Side chains at the interface of a minibinder and an RsbRD domain protein

An arginine projects from a helix of the target, offering a binder both a positive charge and hydrogen bonds. That target is a bacterial protein, the RsbT co-antagonist protein RsbRD N-terminal domain-containing protein, and its partner here is a 63-residue minibinder. Every structure and outcome below is a computed prediction, not a laboratory measurement.

Target sequence: MSTSKLETGSLTLLFRQLVRTAMAAQQVESSEITEFYLVQLLEGFARPGRGELLGRPLALDYLEAFHLPASQRYEKLKRVADTALFVTGIFVDSLERSLVGPDYYASLGANAYARLSAQPPRASLAELFGELAGRFPEFVRVLAEISAQDIFRRHEDTIRLYKRWVHTRGRREADLLVRRGIIPFAPPSNQRH

Starting binder: MKPTEKIKLLEENMEDMTQEEFVEAYLEAQEEALESGEAEPIDILSKGELAIAYDFYMAEINQ

Co-folded model of the target and the binder:
Amino acid sequence: MSTSKLETGSLTLLFRQLVRTAMAAQQVESSEITEFYLVQLLEGFARPGRGELLGRPLALDYLEAFHLPASQRYEKLKRVADTALFVTGIFVDSLERSLVGPDYYASLGANAYARLSAQPPRASLAELFGELAGRFPEFVRVLAEISAQDIFRRHEDTIRLYKRWVHTRGRREADLLVRRGIIPFAPPSNQRH
Amino acid sequence: MKPTEKIKLLEENMEDMTQEEFVEAYLEAQEEALESGEAEPIDILSKGELAIAYDFYMAEINQ
């Protein structure tokens, strides 16, 4: 079964396929590190029905980052940048009808990634954040393409089921995932990040 | 009042200020923080960054 080379049933592999397909459709090429970053971004935000910003206004989180200690500043700037990128890409239709339009998010998000590139936690991340900052609109288009794909919409409740299985390791959840063509795979429970 | 405390008050009262008032007061408090050693040059926000943040915030609270 040559076509049986479908991606294994991990959530990471699902999002990797979605990102690669969307990049091809939008004619966007990036480093492999940036490609994987988008996969991790999607994993972090994969909740159906969530379109809200985090608890505080995003602009205030951006301003506050610059009077925090370095490690806290990194975490807050990254959260701001990732949120701006995700919201602008995934919820583009909703933003076009709101006062906080996509240009506000793009400006804040690209600036946040540029700041991360200038003071990366590790030198190897400077190019990643620089690429995200300099090509922010391209990655917005990639995410917007993903949100429009039927595969993404049809897998929203499957994504929820997979996350539940990773947490519980339940046999019922595993069986449901297998029925949907997903082989349950999760990193060892002692891994972080 | 410490410069960092002035900055926090400006952020808390942004909606009661014009963009020009906010940006000018924030730049002044940042300069004081830099001179006192409470801030480093890399922590200083530009006039443009402050204006972007103000416009974003005002749009956020008015939707």

The arginine, target Arg115, forms a salt bridge with binder Glu49 and backbone hydrogen bonds with the binder's loop residues Ile42 and Ile44. The binder's third helix lies along a largely hydrophobic surface that includes target Ala59, Tyr62, Leu63 and Tyr104. Each mutant is made from the best design so far, called the template, and compared with it.

The binder bearing serine in place of Thr4 is predicted to perform like the template. Neither residue makes steady contact with the target from this position in the first helix. Binder Ile52 gains a contact with target Leu108, to no evident benefit, and the template stays.

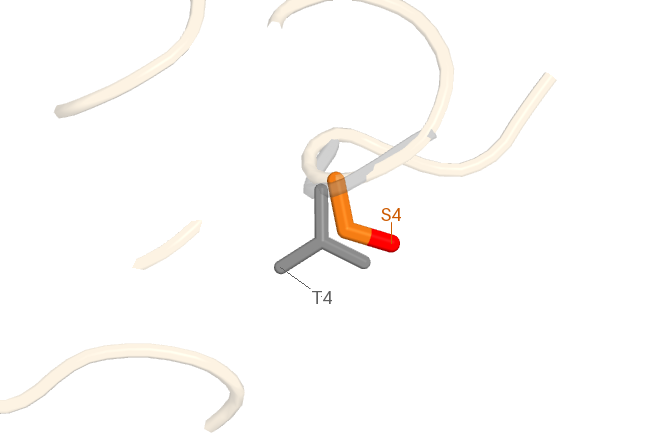
Serine in place of Thr4, with the old side chain gray and the new one orange; target residues, blue in close-ups, are too distant to be drawn. Dashes in these pictures mark polar contacts in a single prediction; the text follows the consensus of the predictions, so the two can differ.

The mutant with isoleucine in place of Ala53 and tyrosine in place of Phe56 is modelled to engage the target far less strongly than the template does. Both positions lie in the third helix, where Ala53 touches target Leu63, and Phe56 nestles among target Leu58, Ala59, Val100, Tyr104, Tyr105 and Leu108. The mutant cannot be placed reliably on the target. Two enlarged side chains may crowd the interface, though neither can be blamed alone, and both are dropped.

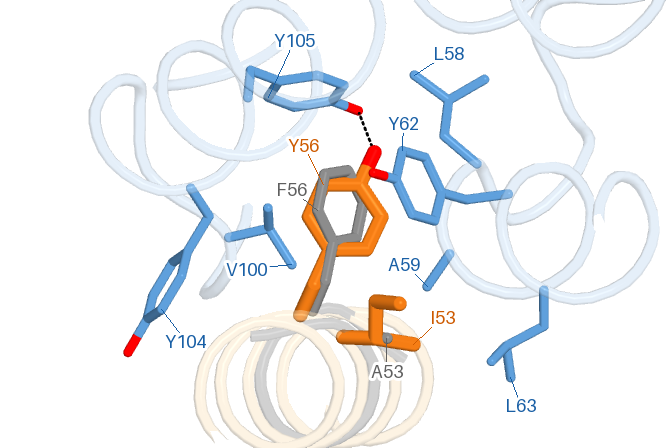
Isoleucine in place of Ala53 and tyrosine in place of Phe56, with target residues including Ala59, Leu63, Tyr104 and Tyr105.

Valine in place of Ala53 is expected to improve binding. Where alanine reaches only target Leu63, valine also meets target Ala59 and Tyr62, so its two extra methyl groups plausibly fill spare hydrophobic space. Elsewhere, binder Ile52 gains target Leu108, binder Ile42 loses target Gln119, and binder Glu11 no longer sits near the like charge of target Glu64. This mutant becomes the template.

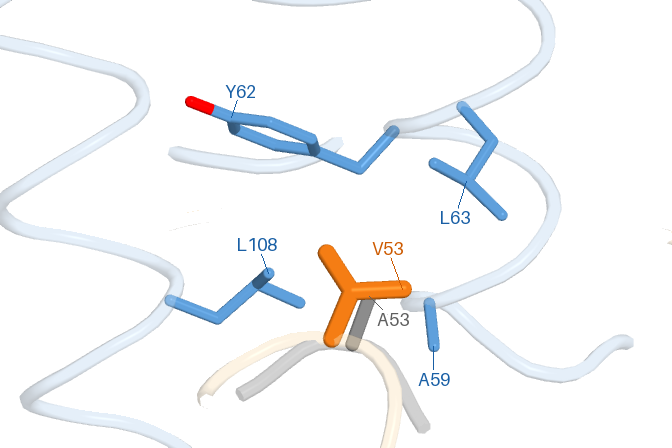
Valine in place of Ala53, with target Ala59, Tyr62, Leu63 and Leu108.

Swapped into the template together, serine in place of Thr4 and lysine in place of Gln19 boost predicted binding. These positions, in the first and second helices, have no steady hold on the target before or after. Binder Ile42 regains target Gln119, but the contacts do not clearly explain the gain. Both mutations are carried forward.

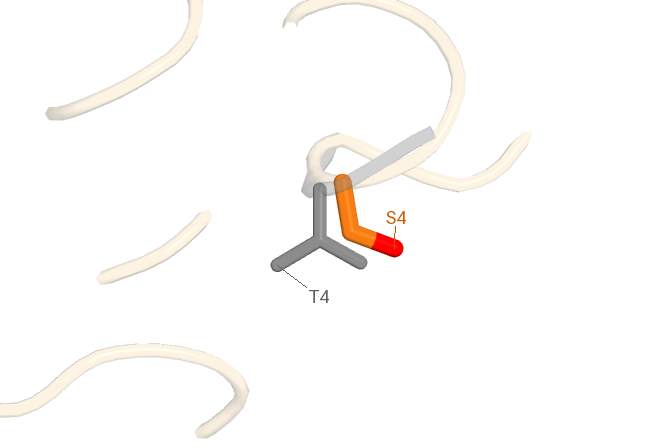
Serine in place of Thr4, with no target residue near enough to draw.

With threonine in place of the binder's Ala59, computed affinity falls relative to the template. Alanine, late in the third helix, rests against target Val100 and Tyr104. Threonine keeps only Val100, although binder Tyr57 picks up target Ala59. The branched, polar side chain may fit poorly against the Tyr104 ring, and the template keeps alanine.

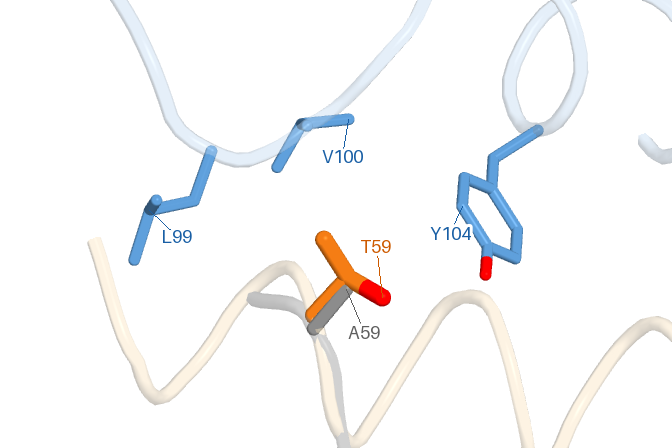
Threonine in place of binder Ala59, with target Leu99, Val100 and Tyr104.

Leucine in place of Ile42 is predicted to leave the binder holding the target just as tightly. Both isomers make the backbone hydrogen bond to target Arg115 and lean on target Gln119. A bond made through the main chain need not depend on where the side chain branches. Isoleucine stays.

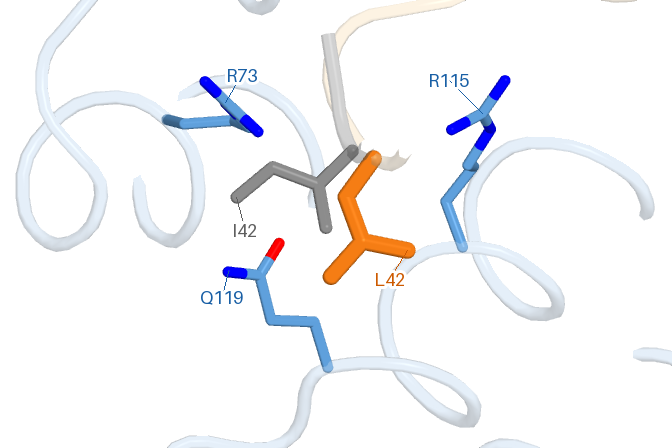
Leucine in place of Ile42, with target Arg73, Arg115 and Gln119.

The binder bearing threonine in place of Phe56 is predicted to outperform the template. Threonine keeps target Ala59, Tyr104 and Tyr105 but gives up Leu58, Val100 and Leu108. Meanwhile binder Glu60, one helical turn away, gains packing and a hydrogen bond with target Tyr105. Removing the ring may make room for that pairing, so a residue can lose contacts while the interface benefits. This mutant is the new template.

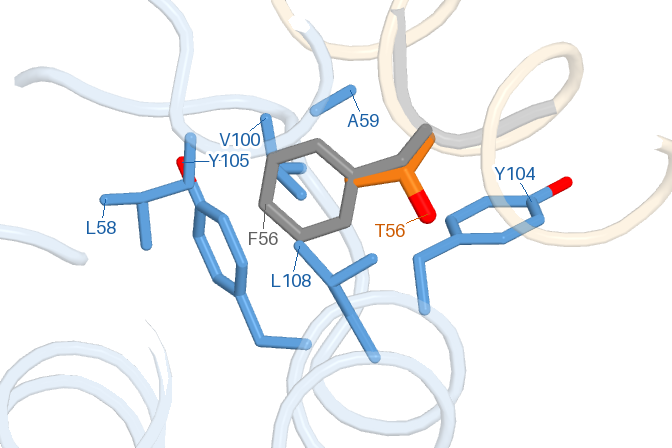
Threonine in place of Phe56, with target Leu58, Ala59, Val100, Tyr104, Tyr105 and Leu108.

The mutant with threonine in place of Ser46 and asparagine in place of Gly48 is modelled to engage the target about as strongly as the template does. Loop position 46 only grazes target Arg115 with either residue. In the third helix, Asn48 brushes target Asn111, whereas glycine has no steady partner. Such glancing contacts probably add little, and neither mutation is kept.

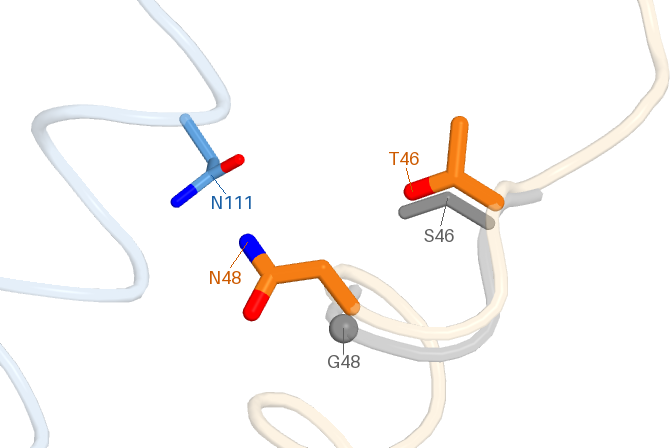
Threonine in place of Ser46 and asparagine in place of Gly48, with target Asn111.

Lysine in place of the binder's Ala59 is expected to leave binding much as it is. Lysine retains target Tyr104, perhaps through its long hydrocarbon stem, but loses Val100. The template's hydrogen bond from binder Gln63 to target Ser98 also goes. Set beside the threonine mutant at this position, the result suggests that Tyr104 is the more important partner. Alanine remains.

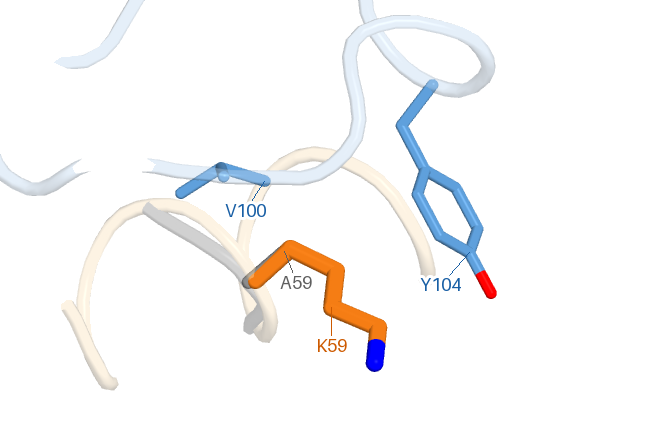
Lysine in place of binder Ala59, with target Val100 and Tyr104.

Introduced together, leucine in place of Val53 and tyrosine in place of Thr56 severely impair predicted binding. In the template, these residues share target Ala59, with valine also against Tyr62 and Leu63 and threonine against Tyr104 and Tyr105. No trustworthy arrangement emerges for the mutant complex, so its contacts are unknown. Excess bulk is again a reasonable inference for the pair, which is discarded.

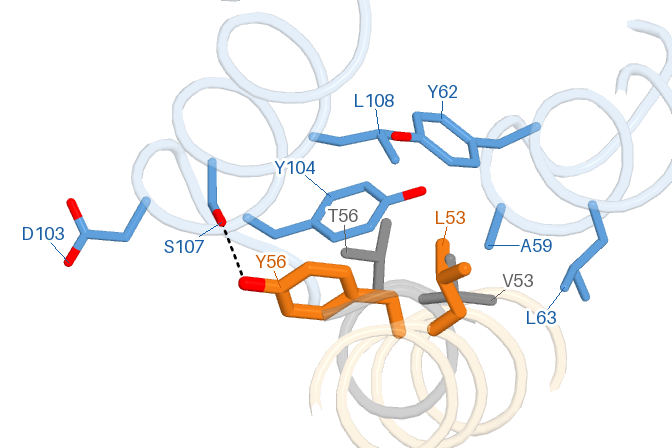
Leucine in place of Val53 and tyrosine in place of Thr56, with target residues including Ala59, Tyr62, Leu63, Tyr104 and Leu108.

With aspartate in place of Ile42 and alanine in place of Thr56, computed affinity stays about level. Asp42 makes its backbone hydrogen bond to target Arg73 instead of Arg115 and adds a hydrogen bond to Gln119. Ala56 keeps target Tyr104 and trades Ala59 and Tyr105 for Leu108. Another small residue seems acceptable at 56, although the two mutations could offset each other. The template is unchanged.

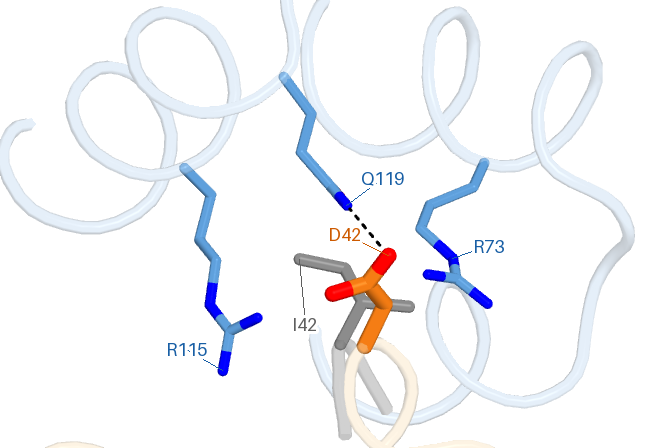
Aspartate in place of Ile42, with target Arg73, Arg115 and Gln119.

Glutamine in place of Ile42 leaves the modelled binding about as tight as the template's. Though polar, glutamine preserves the backbone bond to target Arg115 and the contact with Gln119, suggesting that this loop position need not be hydrophobic. Binder Gln63 loses its bond to target Ser98, and the mutation is not adopted.

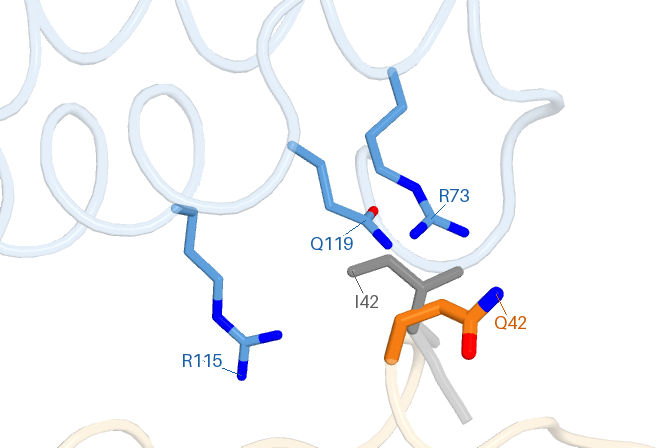
Glutamine in place of Ile42, with target Arg73, Arg115 and Gln119.

The binder bearing arginine in place of Ile42 is predicted to match the template. The contacts with target Arg115 and Gln119 persist, while binder Gln63 again loses its bond to target Ser98. The new positive charge lies near target Arg73 at no apparent cost, perhaps because a flexible side chain can ease the repulsion. Isoleucine is retained.

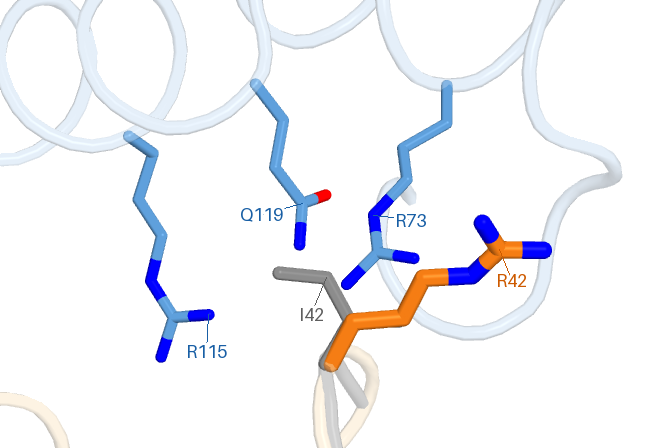
Arginine in place of Ile42, with target Arg73, Arg115 and Gln119.

The mutant with leucine in place of Tyr26 and methionine in place of Ile42 is computed to engage the target about as strongly as the template does. In the second helix, tyrosine reaches target Leu63 and the shorter leucine does not. Methionine reproduces isoleucine's contacts, and the bond from binder Gln63 to target Ser98 is absent. These losses appear tolerable, but neither mutation is taken up.

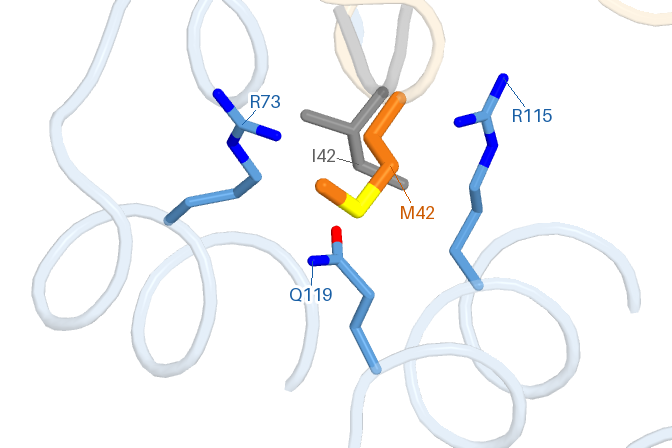
Methionine in place of Ile42, with target Arg73, Arg115 and Gln119.

Lysine in place of Gln63 is expected to leave binding essentially unchanged. At the binder's C-terminus, glutamine lies against target Ser98 and Leu99 and hydrogen bonds to the serine, whereas lysine makes no lasting contact. Chain ends are often mobile, which may explain why these interactions count for little. The template keeps glutamine.

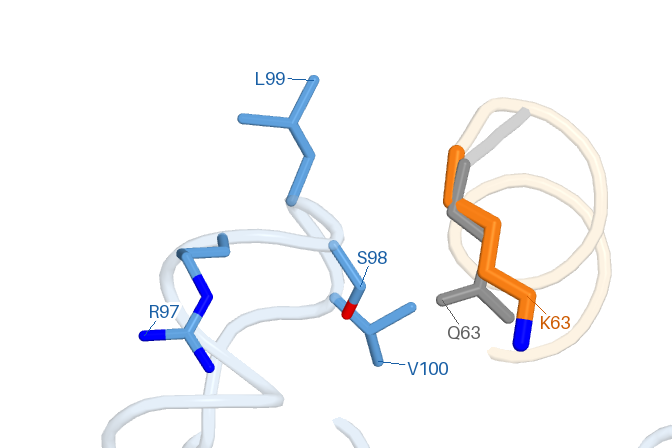
Lysine in place of Gln63, with target Arg97, Ser98, Leu99 and Val100.

The best design overall carries Ser4, Lys19, Val53 and Thr56. Its interface is modelled with confidence, and it is predicted to bind far better than the starting binder.

Final binder: MKPSEKIKLLEENMEDMTKEEFVEAYLEAQEEALESGEAEPIDILSKGELAIVYDTYMAEINQ

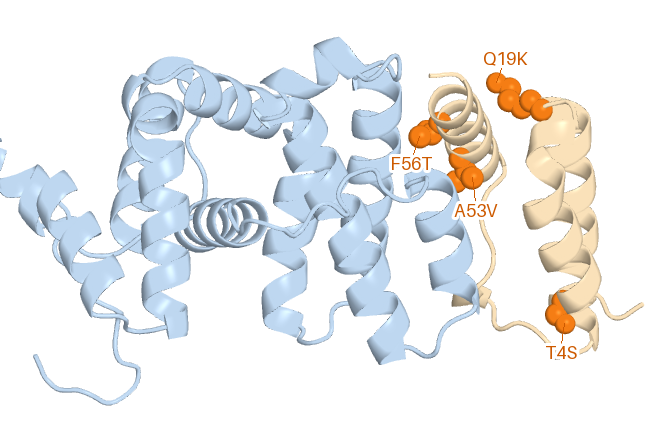
The whole final complex, with the target pale blue, the binder pale orange and the side chains that differ from the start as orange spheres.

The predictions favor a binder whose third helix meets this target with modestly sized side chains: valine at 53 against target Ala59, Tyr62 and Leu63, a small residue such as threonine at 56, and a residue at 59, such as alanine, that keeps touching target Tyr104. They disfavor threonine at 59 and, much more strongly, tyrosine at 56 combined with leucine or isoleucine at 53. Binder position 42 accepts varied chemistry and the contacts of 63 seem dispensable, while Ser4 and Lys19 help as a pair for reasons that remain unclear.

The favored design also keeps contacts that no mutant tests directly. Binder Glu49 pairs with target Arg115 and Tyr62, binder Asp43 with target Arg73, and binder Glu60 with target Tyr105 and the backbone of Leu58 and Ala59. Binder Leu45, Ile52 and Tyr57 cover hydrophobic parts of the site. Together they suggest acidic side chains facing the target's arginines and hydrogen bond donors, around a close-fitting helix without excess bulk.